Student: The target is an RlpA-like protein double-psi beta-barrel domain-containing protein from Zooshikella: MSGIRQYLSYASLLLLMITINQSYASAWYQQTYKGQASYYHANGTGNCSFSPSPQNLNVVALNNRDYQRSNSCGAFIEVEGPKGKAIVRVVDRCPGCKPGGLDLSKQAFQQVADLRQGRVPVRWRFIPGNVTGNIQVKFTKGTGGRFLALTVLNHKYPVRSVALRNGQGQWFELQRKPYNIFVRRARFGQGPFTLRLTDIRNEVRLTPIHIKRGQHVTTEVQF

The starting binder is a nanobody, numbered sequentially along its chain: QVQLVESVGGLVQPGDSLRLSCAASGPFSSIYAMAWFRQVPGKEREFVSHIDRYGDTEYADSVEGRFTISRDSAKRTVYLQMNTLAPEDTAAYYCAAVFRPGGYMEVPENFDSWGQGTLVTVSS

Predicted starting complex, target first:
């Protein structure tokens, strides 16, 4: 009796741990959202602290709830409206949007509705990005001395965490700010430096980097 | 092109409150975020609080719960309400503004425009 109960308890805990890991990634991709979509003149910048993206203006601003205090930054969503679908990258926050609401670039809105409608009902969901190339990192203003500040771009899956390892093997976890800059104040020591990038699936990538204020680099890794 | 002017500070007693203001000249709508920093002689300028154009606020741990940052776009002004002041709050207080997102808003080097500073003294 006790031996059977012990085995069932271990099997239940193992299944629960596996289910918890799958649920985290699945929660991002299995939920359908509903709301109203409007449009704005986008240039790819916004609360996610990204640079302008004039070569690709398929971008969106999310309402406060679904922006998730920048956790949604750089994620992709598929939006379906009366006219069709669009795939857009989250670059901004829309404080005036209700829960489930979106503010699409004009270019993206035209794929889902007639511009003359101004505001339409939509359904949308997060999707893995169909990105080309590797993850990019930009060291932002505020990097220098005891401060590290960076953004992460061109990632197939949303970023969960970022850490830096110095040449002495010490790890420094970065804090994600609501404006989507990963920051740390520390005495970082000497290089060579390595970034650890973790996505919402808990998949890890390690990449060497050179910390340089204002530098925008393409790494050797992708999720 | 944005100039920032802090209100006159003051000499107060421990436990008192004081409200600082920072008036912006020029295009206030071009400001992405405004911040307060403070500096004690011989120490680095330290972050106090910031507020962005969306109304989101952040506070240094040492002032959270006691200080409140706010903005009034019509008056082109940002305020710092300082409650329960203590001698360790004695410093020169500086207002700062940044025009573009994309920088760490707790670091002085991120900011493009600065006020002249105003002294707040909390007697011991």
């Amino acid at each position: 009796m006790s031996g059977i109960r012990q085995y069932l308890s271990y099997a239940s805990l193992l299944l629960l741990m596996i289910t918890i890991n799958q649920s985290y990634a699945s929660a991002w991709y299995q939920q359908t959202y509903k709301g109203q979509a409007s449009y704005y003149h986008a240039n790819g910048t916004g609360n996610c602290s990204f640079s302008p993206s004039p070569q690709n203006l398929n971008v969106v601003a999310l309402n406060n709830r679904d922006y998730q205090r920048s956790n949604s930054c750089g994620a992709f969503i598929e939006v379906e409206g009366p006219k069709g679908k669009a795939i857009v990258r989250v670059v901004d926050r829309c404080p005036g949007c209700k829960p489930g609401g979106l503010d699409l670039s004009k270019q993206a809105f035209q794929q889902v509705a007639d511009l003359r409608q101004g505001r339409v009902p939509v359904r949308w969901r997060f999707i893995p990005g169909n990105v080309t190339g590797n993850i990019q990192v930009k060291f932002t203003k505020g990097t220098g001395g005891r401060f590290l500040a960076l953004t992460v771009l061109n990632h197939k899956y949303p970023v969960r965490s970022v850490a830096l390892r110095n040449g002495q093997g010490q790890w420094f976890e970065l804090q994600r700010k609501p404006y989507n800059i990963f920051v740390r104040r520390a005495r970082f020591g000497q290089g060579p430096f390595t970034l650890r990038l973790t996505d919402i699936r808990n998949e890890v990538r390690l990449t060497p980097i050179h910390i340089k204020r204002g530098q925008h680099v393409t790494t050797e890794v992708q999720f | 092109q944005v100039q920032l002017v802090e209100s006159v500070g003051g000499l107060v007693q421990p436990g008192d409150s004081l409200r600082l203001s920072c008036a912006a000249s020029g295009p206030f709508s071009s400001i992405y975020a405004m911040a307060w920093f403070r500096q004690v002689p011989g120490k680095e300028r330290e972050f106090v609080s910031h507020i962005d154009r969306y109304g989101d606020t952040e506070y240094a741990d040492s002032v959270e719960g006691r200080f409140t940052i706010s903005r009034d776009s019509a008056k082109r002004t940002v305020y710092l309400q300082m409650n329960t002041l203590a001698p360790e709050d004695t410093a020169a207080y500086y207002c700062a503004a940044v025009f573009r997102p994309g920088g760490y808003m707790e670091v002085p080097e991120n900011f493009d425009s600065w006020g002249q500073g105003t002294l707040v003294t909390v007697s011991s």

Tutor: All the structures and binding effects here are computed, and none is measured.

Student: In the binder's CDR2, E58 only grazes target K177 and P178. After E58Y, how well does it bind?

Tutor: Probably about as well as before, so the baseline stands. The tyrosine finds no lasting partner, and binder Y104 and N110 lose backbone hydrogen bonds to target K141, at no evident cost.

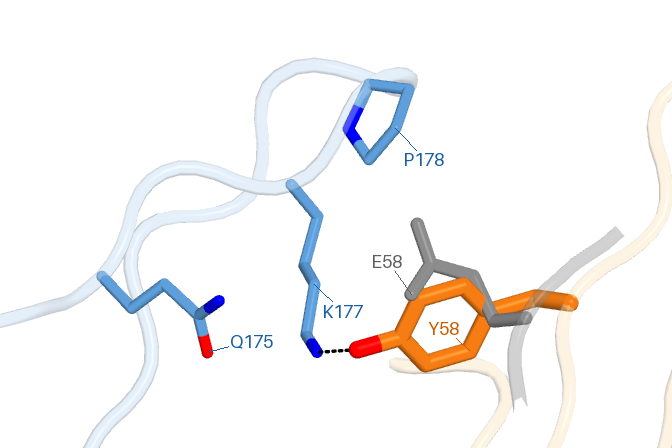
E58Y near Q175, K177 and P178, with the old side chain gray, the new one orange and target residues blue. Only one of the repeated predictions is pictured each time, with dashes for its possible hydrogen bonds; some don't hold up in repeat predictions, and the text doesn't count them.

Student: N110, in CDR3, hydrogen-bonds through its backbone to target K141. Does N110Y help or hurt?

Tutor: It is predicted to hurt badly. The tyrosine merely brushes K141, and a new salt bridge from binder D52 to target R93 doesn't compensate. The ring may be too bulky for this stretch to sit closely against the target.

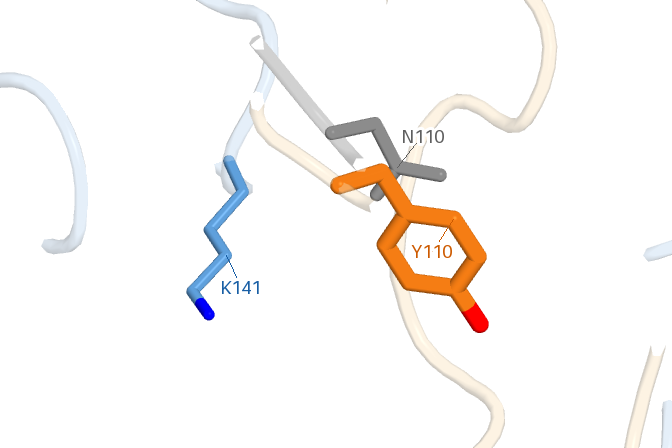
N110Y beside target K141.

Student: D56, in CDR2, forms a salt bridge with target R93. Does D56E strengthen or weaken the complex?

Tutor: Neither, in the prediction, so D56 stays. The longer glutamate pairs with target R69 as well as R93. Either acid seems to serve, perhaps because an extra exposed ion pair is worth little in water.

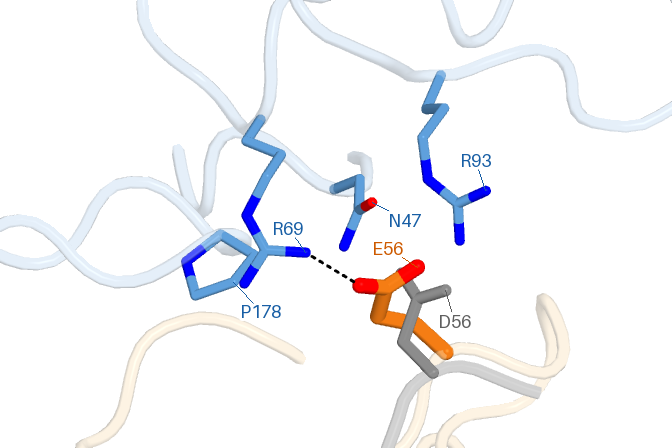
D56E with target N47, R69, R93 and P178.

Student: Back to N110 and its backbone bond to target K141. Which way does affinity move with N110D?

Tutor: Predicted affinity moves upward, and this variant becomes the baseline. The aspartate hydrogen-bonds to the backbone of target K141 and G142, though binder Y104 loses its backbone bond to K141. A short hydrogen-bond acceptor plausibly fits this target loop where tyrosine cannot.

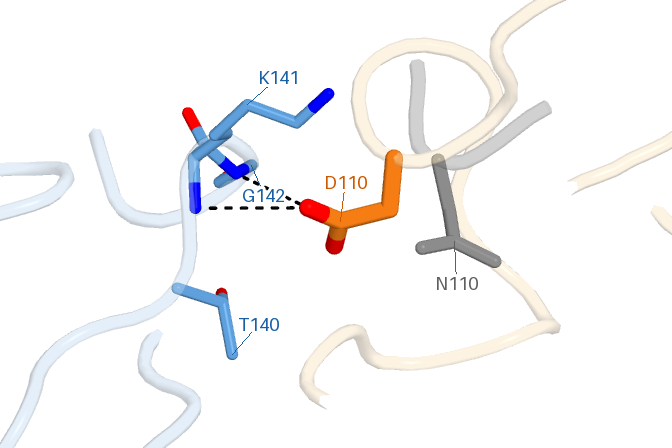
N110D with target T140, K141 and G142.

Student: In CDR2, R53 skims target D92. Y54 lies against target N47, R93 and P95, and hydrogen-bonds to D92 and the N47 backbone. What is R53G/Y54F likely to do to binding?

Tutor: Likely diminish it greatly. Glycine makes no stable contact, and phenylalanine keeps the R93 and P95 packing but neither hydrogen bond. Binder D52 and G102 gain contacts, while E58 loses a salt bridge the baseline makes with target K177. The missing hydroxyl is a suspect, but glycine could also loosen the loop.

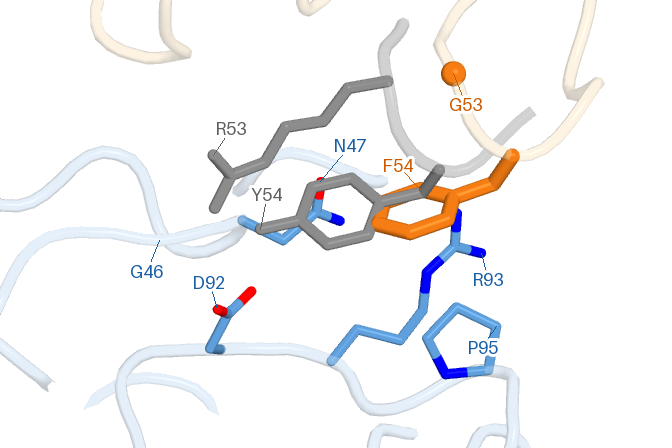
R53G/Y54F with target N47, D92, R93 and P95.

Student: Y32, in CDR1, hydrogen-bonds to target N47. Is Y32S good or bad news for binding?

Tutor: Bad news: predicted binding suffers severely. Serine has a hydroxyl too, but holds no lasting contact, presumably because it is too short to reach N47.

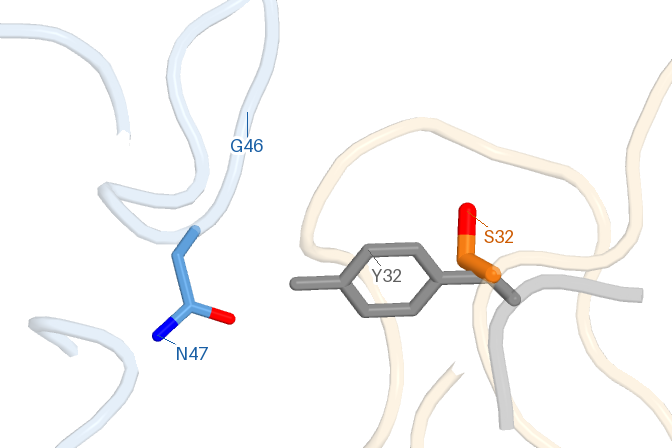
Y32S near target G46 and N47.

Student: M105, in CDR3, rests against target Y179 and bonds to it through the backbone. How well does the M105L variant bind?

Tutor: Probably better than before, and it becomes the baseline. Leucine keeps both interactions, so the contacts don't explain the gain. A less flexible hydrophobic side chain may pay less to settle against the ring.

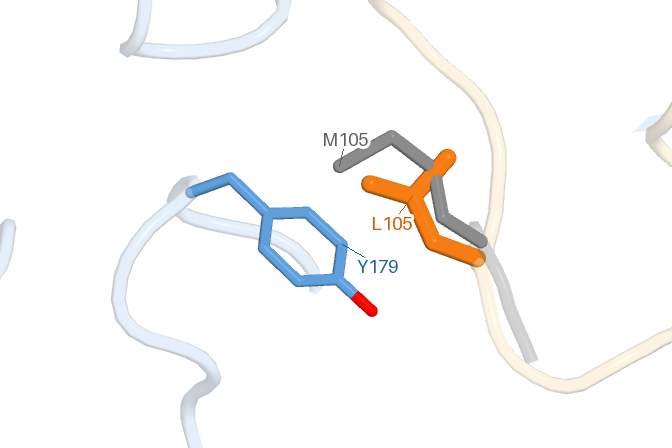
M105L against target Y179.

Student: L105 now holds those Y179 contacts, while D52 in CDR2 hardly reaches target N47. Does D52M/L105P help or hurt?

Tutor: It is expected to hurt a great deal. Both new residues lean on Y179, but the backbone bond disappears, consistent with proline having no amide hydrogen. Binder Y32 and Y54 also lose hydrogen bonds to N47, and D112 its salt bridge to target K141. Either change could be responsible.

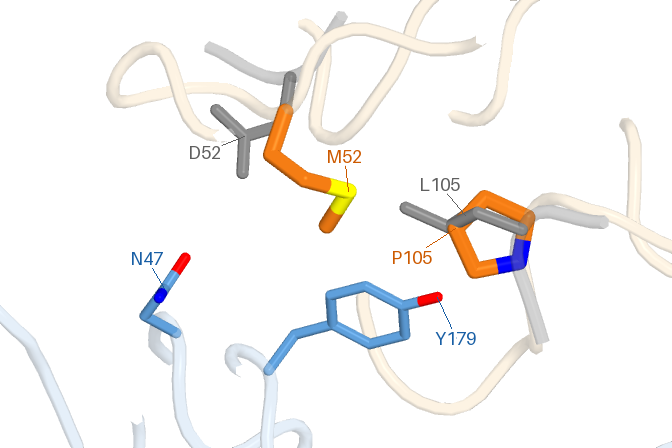
D52M/L105P with target N47 and Y179.

Student: F28, in CDR1, has no persistent contact with the target. Does F28I strengthen or weaken the complex?

Tutor: It is modelled as doing neither, so F28 stays. Isoleucine doesn't engage the target either, which probably makes the swap immaterial.

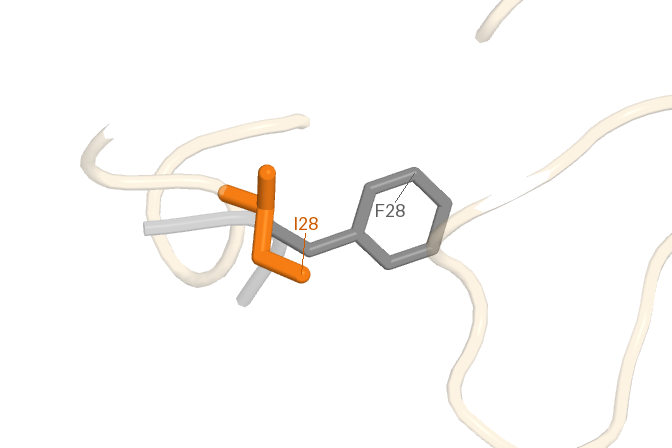
F28I, with no target residue close enough to draw.

Student: E106, in CDR3, forms a salt bridge with target K177. Where does affinity go with E106R?

Tutor: Sharply downward, by prediction. The variant has no reliably placed complex, so its contacts can't be read. Putting a positive charge opposite a lysine is the likely trouble.

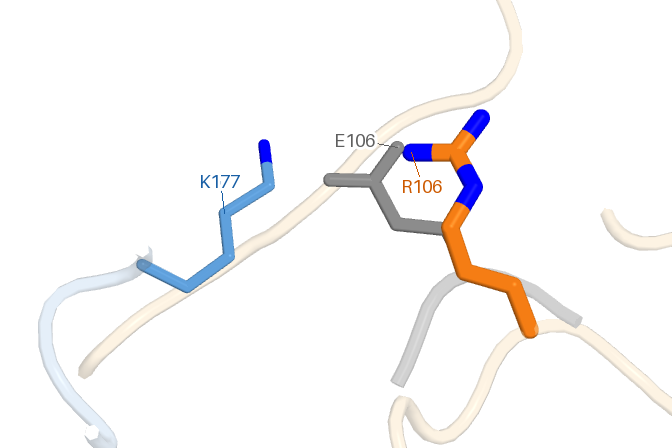
E106R with target K177.

Student: Neither V98 nor R100, both in CDR3, keeps a contact with the target. What is V98L/R100E likely to do?

Tutor: Likely enhance binding, and both changes enter the baseline. Neither new residue engages the target, but binder E106 gains a backbone bond to target R185, and E109 settles against target G142 and F147. The E58 bridge to K177 and the D110 bond to K141 go. The pair may reshape CDR3, or the added negative charge may suit this basic surface; neither change can be credited alone.

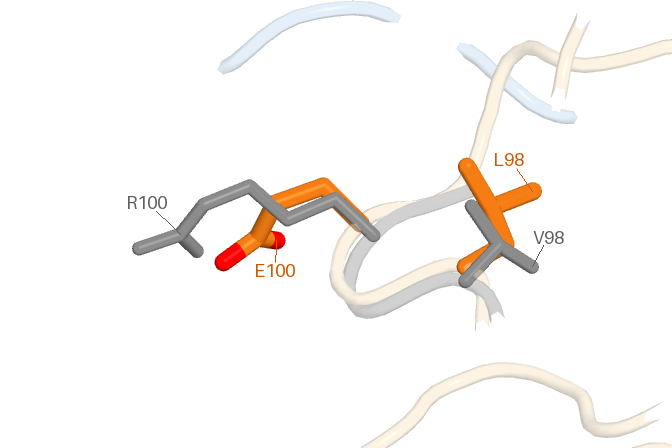
V98L/R100E, with no target residue close enough to draw.

Student: So E106 now binds target K177 and R185, and E109 sits on G142 and F147. Is E106R/E109M good or bad news?

Tutor: Bad news: computed binding suffers. Arginine puts a like charge near K177, supporting the repulsion idea. Methionine lies on target K141 and G142, leaving F147. Binder F111 loses a backbone bond to K141, while E58, Y104 and D110 gain contacts. The methionine's own effect is unclear.

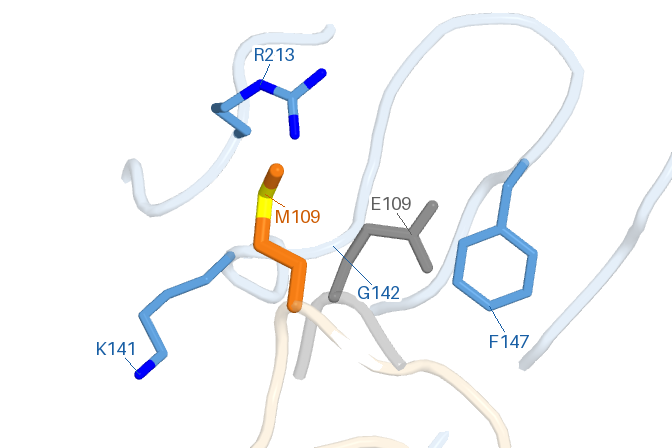
E109M with target K141, G142, F147 and R213.

Student: Y32 still hydrogen-bonds to target N47. After Y32M, how well does the nanobody bind?

Tutor: Probably less well than before. Methionine finds no stable partner, binder Y54 loses its bond to the N47 backbone, and P101 comes off target G46. Taken with serine, this suggests the position needs both reach and a polar tip.

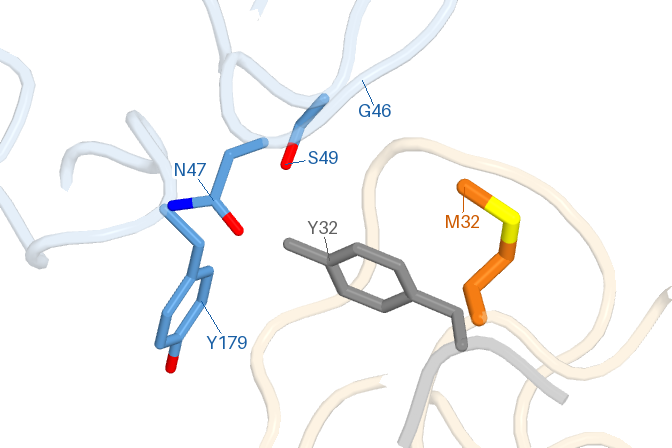
Y32M near target G46, N47, S49 and Y179.

Student: Y104, in CDR3, nestles against target F147, A149 and V183. Does Y104M help or hurt?

Tutor: It is predicted to hurt. Methionine keeps F147 and V183 but trades A149 for target K177 and Y179. Binder R53, E58 and D110 gain polar contacts, yet E106 loses R185, E109 leaves G142, and framework E44 loses a salt bridge to target R146. A broad ring probably covers this hydrophobic strand surface better than a flexible chain.

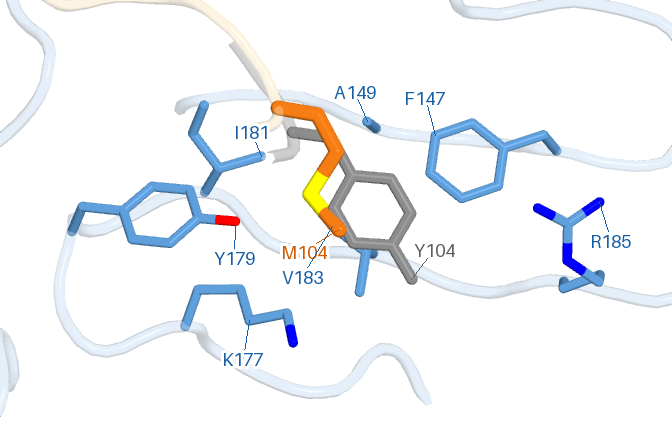
Y104M with target F147, A149, K177, Y179 and V183.

Student: G103, in CDR3, lightly touches target T140, Y179 and I181. Does G103I strengthen or weaken the complex?

Tutor: It weakens the modelled complex greatly. Isoleucine touches the same residues just as lightly. Binder D110 gains packing on K141, but Y104 slips off A149, and the E44 bridge to R146 and the E106 bond to R185 vanish. The loop may need glycine's small size or backbone freedom.

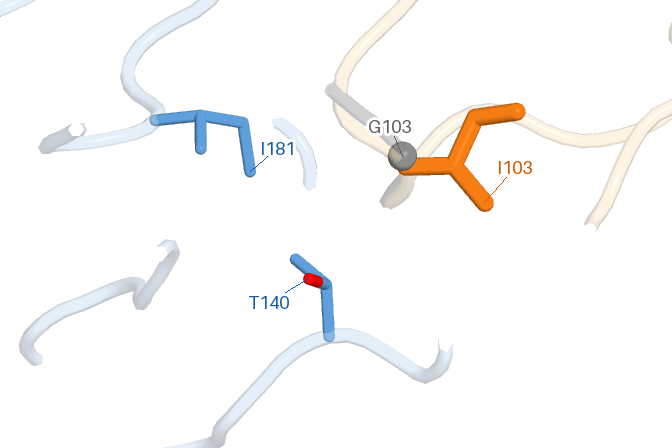
G103I near target T140 and I181.

Student: Which design comes out best?

Tutor: The one carrying V98L/R100E/M105L/N110D, predicted to bind far better than the start: QVQLVESVGGLVQPGDSLRLSCAASGPFSSIYAMAWFRQVPGKEREFVSHIDRYGDTEYADSVEGRFTISRDSAKRTVYLQMNTLAPEDTAAYYCAALFEPGGYLEVPEDFDSWGQGTLVTVSS

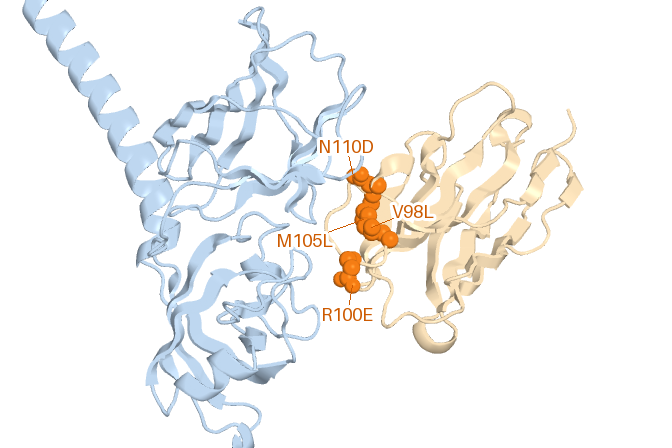
The final complex, with the target pale blue, the binder pale orange and the changed side chains as orange spheres.

Student: What does this target want from a binder?

Tutor: The predictions favor a CDR3 with a ring at 104 over target F147, A149 and V183, glycine at 103, and leucine at 105, with its backbone bonded to target Y179. They favor a short acid at 110 beside target T140 and G142, and the L98/E100 pair in support.

Acids face the target's basic residues: binder E106 meets K177, D112 meets K141, E44 meets R146, and either acid at 56 meets R93. Of these, only 106 and 56 are varied here. Around target N47, the predictions favor keeping binder Y32, along with R53 and Y54 together.

They disfavor bulk at binder 103 or 110, positive charge at 106, loss of the ring at 32 or 104, and probably proline at 105.